The target is a glycoside hydrolase family 2 domain-containing protein.

Target sequence, possibly a single domain: MVIKVLAAESDLTAASNVGNATLVRLYNGHSAVSVITRKDSGGNVIGSATVLNGAVEVFEKNATDTLTASAGGASVKVVKIAFTR

Starting minibinder: LSEAEVRAAARAIARAQVPNFTDVTITVDIVREGGIYNVDVDAVFVDDGREYEIPFSKEVPVD

In silico complex, binder last:
Amino acid sequence: MVIKVLAAESDLTAASNVGNATLVRLYNGHSAVSVITRKDSGGNVIGSATVLNGAVEVFEKNATDTLTASAGGASVKVVKIAFTR
Amino acid sequence: LSEAEVRAAARAIARAQVPNFTDVTITVDIVREGGIYNVDVDAVFVDDGREYEIPFSKEVPVD
């Protein structure tokens, strides 16, 4: 899968909607696992994914949904992307 | 919300994903089931002669 990066990379030091992105690339740069939790804008948990150290995941979300990291949020990097067709 | 209003909101979200591109085609497919609109959206844009896409979906309550 080839991606286009559409914005500057940021982190999950705090909960973030990643610039209201609906398609997000996440890199876990923390030295251990981090559990990434998706919440709606009202703070209700929608779901979670365990992301290993050094792993990259691509997430779809609603624009206003937030992501949080259970550990090492400053080392969990996120960015708005598009897919190559 | 009406289907037209749901479609307009979905288009606005999709357009906002790629504010710096002018050659953008947005498709929205809506299926109503049991008090829910199932909305599938795809924003396709061209950069440097290549096509890119941002697909996403959501469920929107009818009322």
């Amino acid at each position: 899968m080839v991606i286009k990066v559409l914005a500057a990379e940021s982190d999950l030091t705090a909960a973030s909607n990643v610039g209201n992105a609906t398609l997000v690339r996440l890199y876990n740069g923390h030295s251990a696992v981090s559990v990434i939790t998706r919440k709606d804008s009202g703070g209700n948990v929608i779901g979670s994914a365990t992301v290993l150290n050094g792993a990259v995941e691509v997430f779809e979300k609603n624009a206003t949904d937030t992501l949080t990291a259970s550990a090492g949020g400053a080392s969990v990097k996120v960015v708005k992307i598009a897919f190559t067709r | 919300l009406s289907e037209a209003e749901v479609r307009a909101a979905a288009r606005a979200i999709a357009r906002a994903q790629v504010p710096n591109f002018t050659d953008v085609t947005i498709t929205v497919d809506i299926v109503r089931e049991g008090g829910i609109y199932n909305v599938d959206v795809d924003a396709v844009f061209v950069d440097d002669g290549r096509e890119y896409e941002i697909p996403f979906s959501k469920e929107v309550p009818v009322d």

All structures and binding outcomes here are computed predictions, not measurements.

The first design applies F45→L + V46→K + E59→Q to the starting binder, our initial baseline. Predicted binding moves sharply downward. In the baseline, F45 on the binder's second strand rests against target K4 and A82, while V46 and E59 make no lasting contact. The altered binder cannot be placed reliably, so we can only suspect the lost aromatic ring. The changes are discarded.

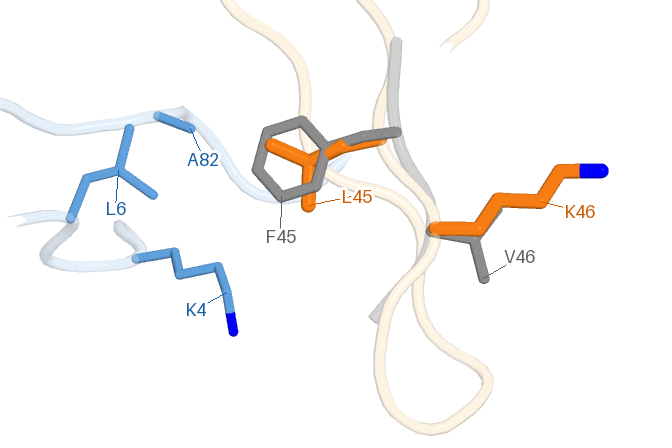
F45→L + V46→K with target K4, L6 and A82, showing old side chains in gray, new ones in orange and target residues in blue. Dashes in these pictures mark polar contacts in a single prediction; the text counts only contacts that most of the models share.

F45→L + S57→H + V62→A probably impairs binding greatly, according to the prediction. Leucine still reaches target K4 but loses A82. Histidine keeps the backbone hydrogen bond to target E60 but not serine's side-chain bond, and binder position 62 stays out of contact. Binder F21 newly meets target K4, apparently without compensating. The baseline stands.

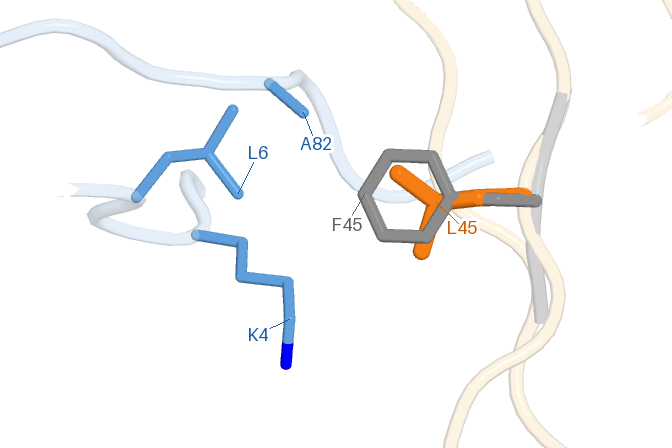
F45→L beside target K4, L6 and A82.

For E53→Q + I54→G + K58→T, the modelled consequence for complex formation is a large loss. All three lie on the binder's third strand, where E53 pairs its backbone with target F83, I54 contacts target A82 and K58 grazes target N62. No dependable complex emerges. Glycine removes a hydrophobic side chain and loosens the backbone, which could undermine strand pairing.

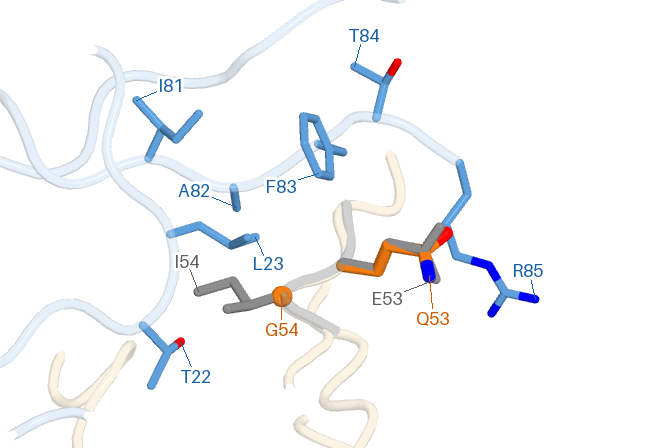
E53→Q + I54→G near target L23, A82, F83 and R85.

With A4→E + I13→E + F56→W, the direction of predicted binding is upward. On the binder's helix, position 4 remains out of contact and position 13 still brushes target T22 and A63. On the third strand, tryptophan lies against target T22 and E60, as phenylalanine did. Binder F21 gains contact with target L6, while binder Q17 stops packing against target K80. The larger ring may cover its site better, but no change is isolated. This becomes the baseline.

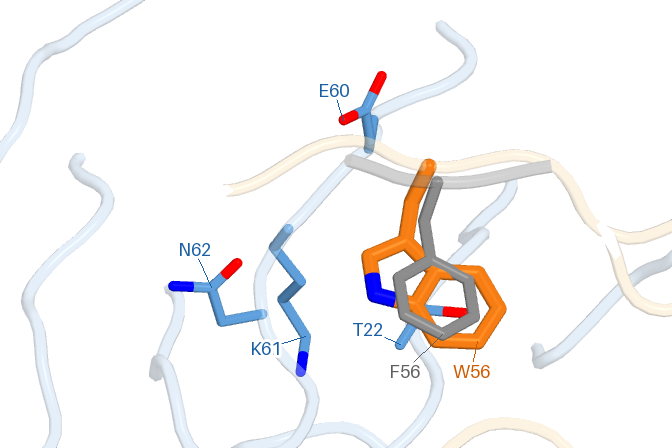
F56→W beside target T22, E60, K61 and N62.

Q17→R + F21→M + E51→R is expected to impair binding severely. The helix residue Q17 hydrogen-bonds to the backbones of target N20 and T22 and to the T22 side chain. The loop residue F21 touches target L6, and third-strand E51 forms a salt bridge with target R85. The new arrangement is uncertain, but arginine plausibly fits glutamine's site poorly, and at position 51 it could repel target R85.

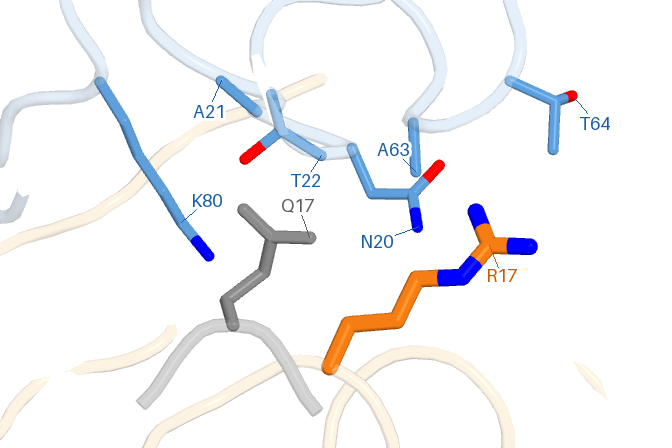
Q17→R near target N20, A21, T22 and K80.

Y52→F + I54→L + P55→D brings a large computed loss in complex formation. In the baseline, these third-strand residues cover adjoining target surface: Y52 meets K4, F83 and T84, I54 meets A82, and P55 meets F83. With no trustworthy structure, we cannot separate the missing hydroxyl, the altered branching and the charge introduced beside an aromatic ring. None is retained.

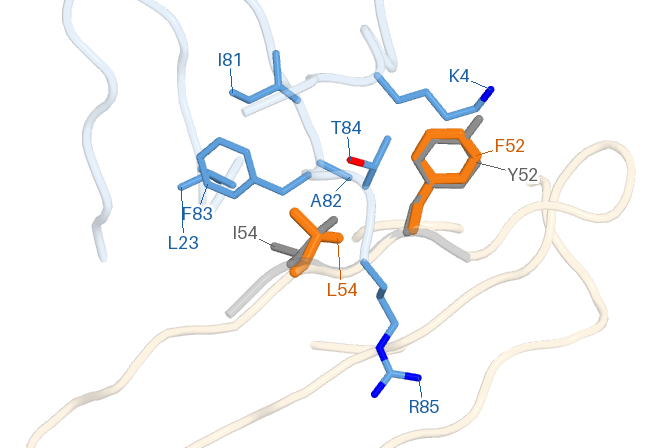
Y52→F + I54→L near target K4, A82, F83 and T84.

L1→S + A16→S + S57→H shifts predicted binding upward. The binder's first residue makes no steady contact, helix position 16 still skims target K80, and position 57 keeps its backbone hydrogen bond to target E60. Binder E13 settles against target T22, while binder F21 loses its packing with target L6. These small shifts do not clearly explain the result. Notice that S57→H has now accompanied both a loss and a gain. All three changes enter the baseline.

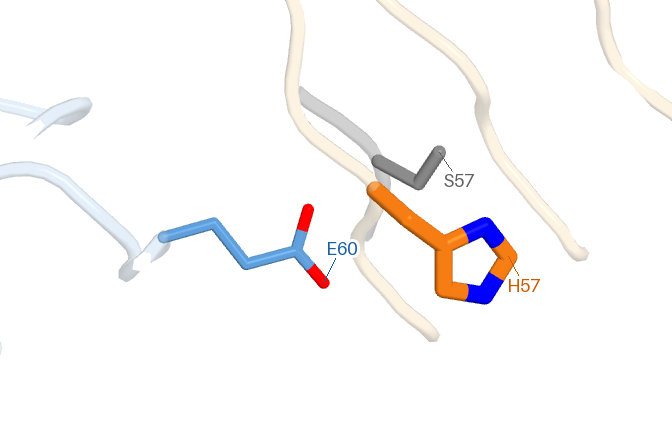
S57→H beside target E60.

In the model, Q17→H + F21→W + E53→T probably weakens binding a great deal. Binder F21 is marginal in this baseline, but Q17 holds its hydrogen-bond network and E53 now forms a salt bridge with target R85. No reliable placement is found. Histidine may fail to reproduce glutamine's geometry, and threonine cannot supply the negative charge.

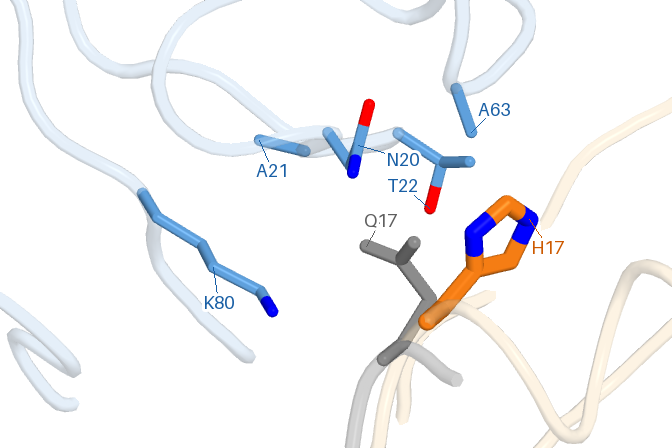
Q17→H near target N20, A21, T22 and K80.

The predicted consequence of F45→M + E51→R + I54→E is a large loss of binding. Baseline F45 contacts target K4 and A82, E51 pairs with target R85, and I54 sits against target L23 and A82. The new contacts cannot be read with confidence. A carboxylate on that hydrophobic patch is a plausible cost, as are the charge reversal and the missing ring.

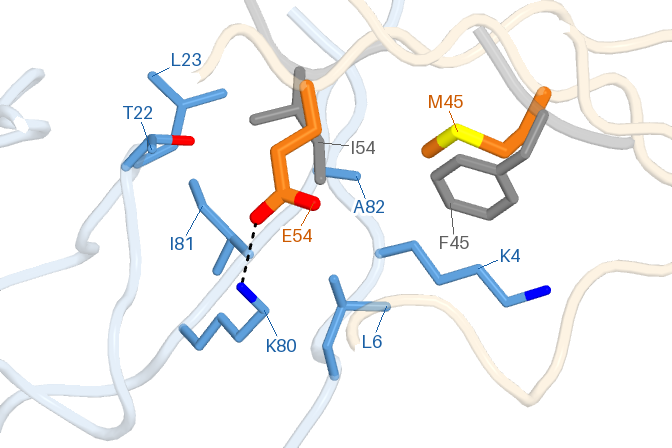
I54→E + F45→M near target K4, L6, L23 and A82.

S16→A + Q17→L + Y52→D sends computed binding steeply downward. Binder position 16 remains peripheral. Leucine preserves packing against target A21 and T22 and the backbone bond to target K80, but its side chain cannot hydrogen-bond. Aspartate gains a salt bridge to target K4 and a hydrogen bond to T84, yet gives up F83. Binder F45 and D47 also stop packing against target K4, and binder E13 against target T22. The new polar contacts seem not to repay these losses.

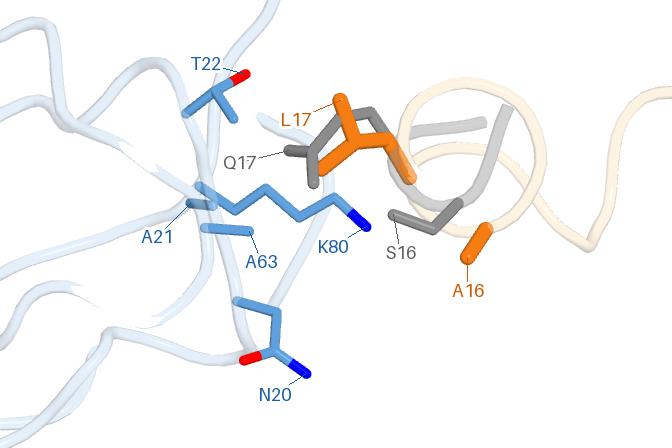
Q17→L + S16→A near target N20, A21, T22 and K80.

V44→F + Y52→F + E53→R is predicted to impair binding heavily. Both phenylalanines keep their predecessors' target partners: R85 for second-strand position 44, and K4, F83 and T84 for position 52. Arginine retains backbone pairing with target F83 but loses both packing and the salt bridge with R85. Charge reversal is therefore the likeliest explanation, though it is not tested alone.

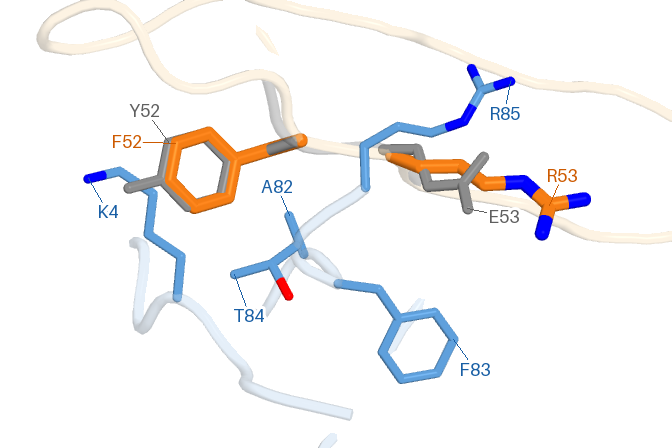
Y52→F + E53→R near target K4, F83, T84 and R85.

For Q17→E + E51→S + E53→W, modelled complex formation suffers a large loss. There is no credible bound structure, so we reason from chemistry. Glutamate resembles glutamine in shape but lacks the amide that can donate hydrogen bonds to the target backbone. The other changes remove both acidic partners of target R85.

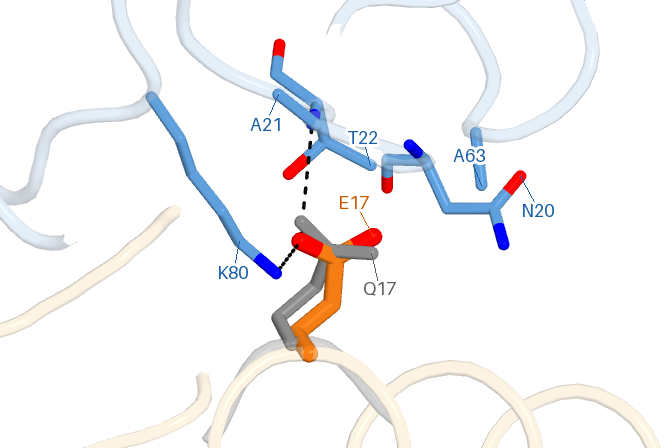
Q17→E near target N20, A21, T22 and K80.

Under Q17→L + F45→L + W56→Y, expected binding falls far below the baseline. The changes remove the amide that bonds to target N20 and T22, remove the ring on target K4 and A82, and shrink the ring on target T22 and E60. The binder's placement is unresolved, but both leucines have already appeared in designs that fared badly.

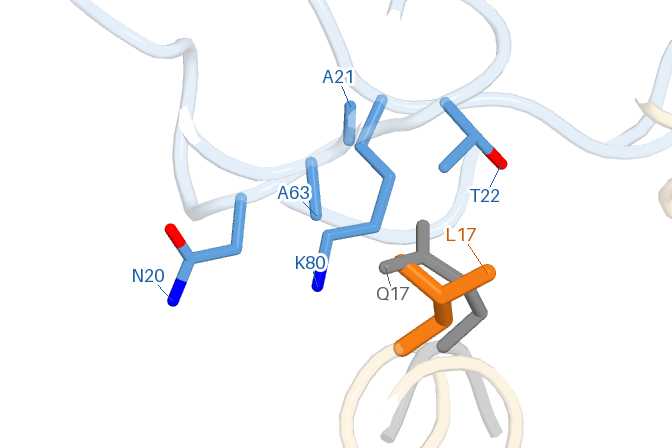
Q17→L near target N20, A21, T22 and K80.

Q17→F + P19→A + P55→L probably costs much of the predicted binding. Phenylalanine cannot make glutamine's side-chain hydrogen bonds. The binder also loses two backbone-restraining prolines, one in a loop grazing target K80 and one against target F83. Either effect could matter, and the modelled complex is too uncertain to decide.

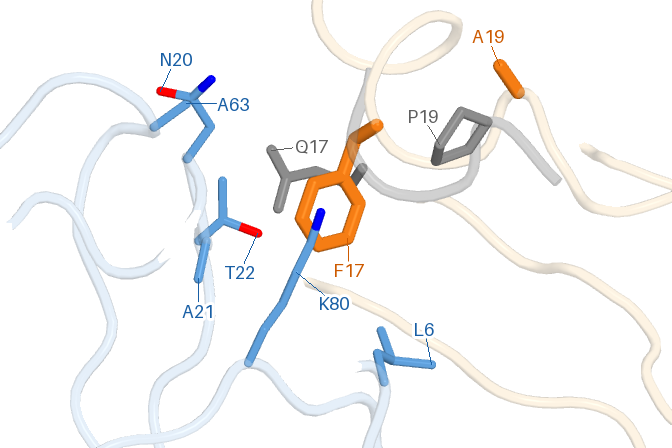
Q17→F + P19→A near target L6, N20, T22 and K80.

The computed consequence of P19→A + E51→D + K58→A is a loss in complex formation, though a less drastic one. Aspartate keeps backbone pairing and packing with target R85 but loses the salt bridge, suggesting that reach matters as well as charge. Binder A19 leaves target K80, and A58 only grazes target N62. Binder E13 loses its packing with target T22 and its bond to A63, and binder H57 its bond to target E60. Although binder F21 and F45 gain contact with target L6, the baseline stays.

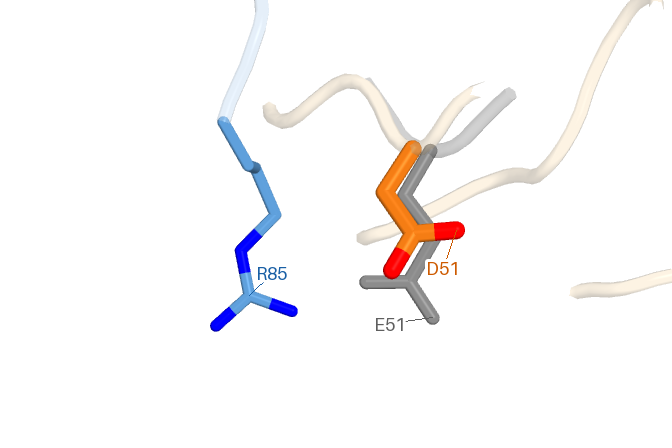
E51→D beside target R85.

E51→L + E53→D + W56→F turns predicted binding sharply downward. Binder positions 51 and 53 retain their backbone bonds and still touch target R85, but neither forms a salt bridge. Phenylalanine keeps target T22 and loses E60. Strand pairing alone appears insufficient to preserve the baseline's predicted strength.

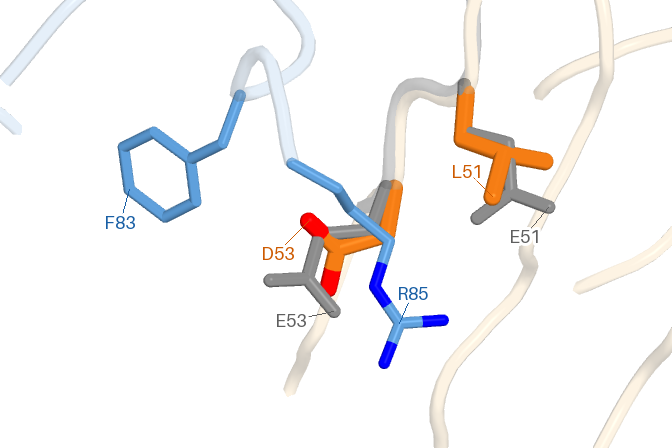
E53→D + E51→L beside target F83 and R85.

P19→E + V44→I + W56→N probably improves binding, the prediction indicates. Binder E19 has no steady contact, and isoleucine lies against target R85 as valine did. Asparagine trades tryptophan's packing for hydrogen bonds to target E60 and the backbone of K61. Binder F21 and F45 gain contact with target L6, while binder K58 stops packing against target N62. The new hydrogen bonds may suit this polar edge better than a ring, although the credit cannot be divided. All three changes are kept.

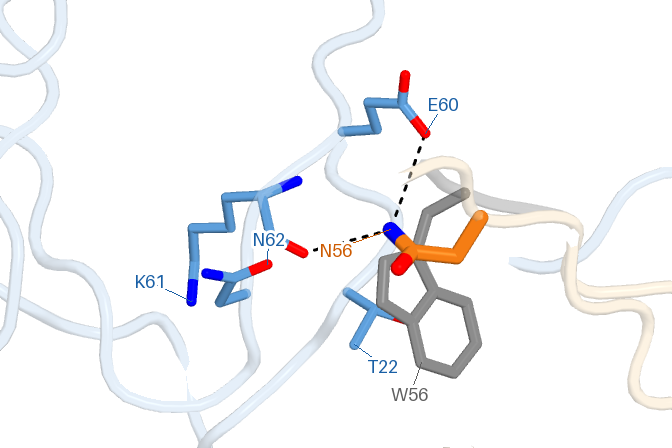
W56→N beside target T22, E60, K61 and N62.

This last design is the best overall, with a confidently modelled interface and far better predicted binding than the start. It carries L1→S + A4→E + I13→E + A16→S + P19→E + V44→I + F56→N + S57→H.

Final sequence: SSEEEVRAAARAEARSQVENFTDVTITVDIVREGGIYNVDVDAIFVDDGREYEIPNHKEVPVD

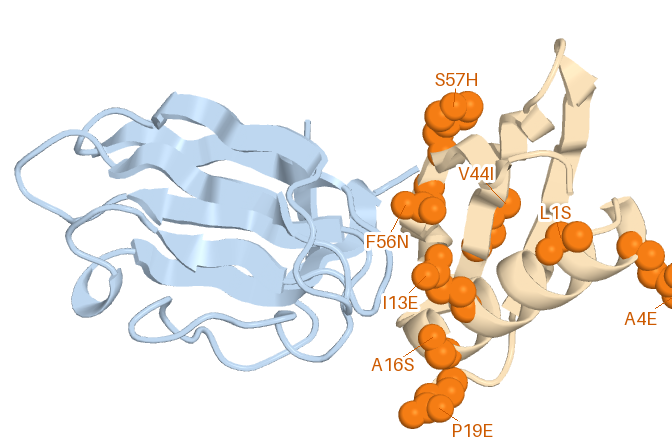
The whole final complex, with the target in pale blue, the binder in pale orange and side chains that differ from the start as orange spheres.

What does this target want? Since changes always came in groups, each preference is an inference. The predictions favor a binder whose third strand pairs with the backbone of target F83 and R85, with glutamates at binder positions 51 and 53 long enough to reach the arginine's charge. They also favor glutamine at helix position 17, bonding to target N20 and T22. Every design replacing it fared far worse.

Between these polar anchors, the predictions favor aromatic residues at binder positions 45 and 52 around target K4, isoleucine at 54 against target A82, and proline at 55 against target F83. Binder D47 adds a salt bridge to target K4 but was never varied. The edges allow more choice: binder position 44 accommodates valine or isoleucine, 13 accepts glutamate, and 57 serine or histidine. Position 56 can carry an aromatic ring, although the best design has a hydrogen-bonding asparagine there.

The predictions argue against reversing, neutralizing or shortening the binder's acids at 51 and 53, replacing the amide at 17, removing the rings at 45 and 52, or disturbing the hydrophobic pair at 54 and 55, even with leucine. They favor keeping this core intact and refining the positions around it.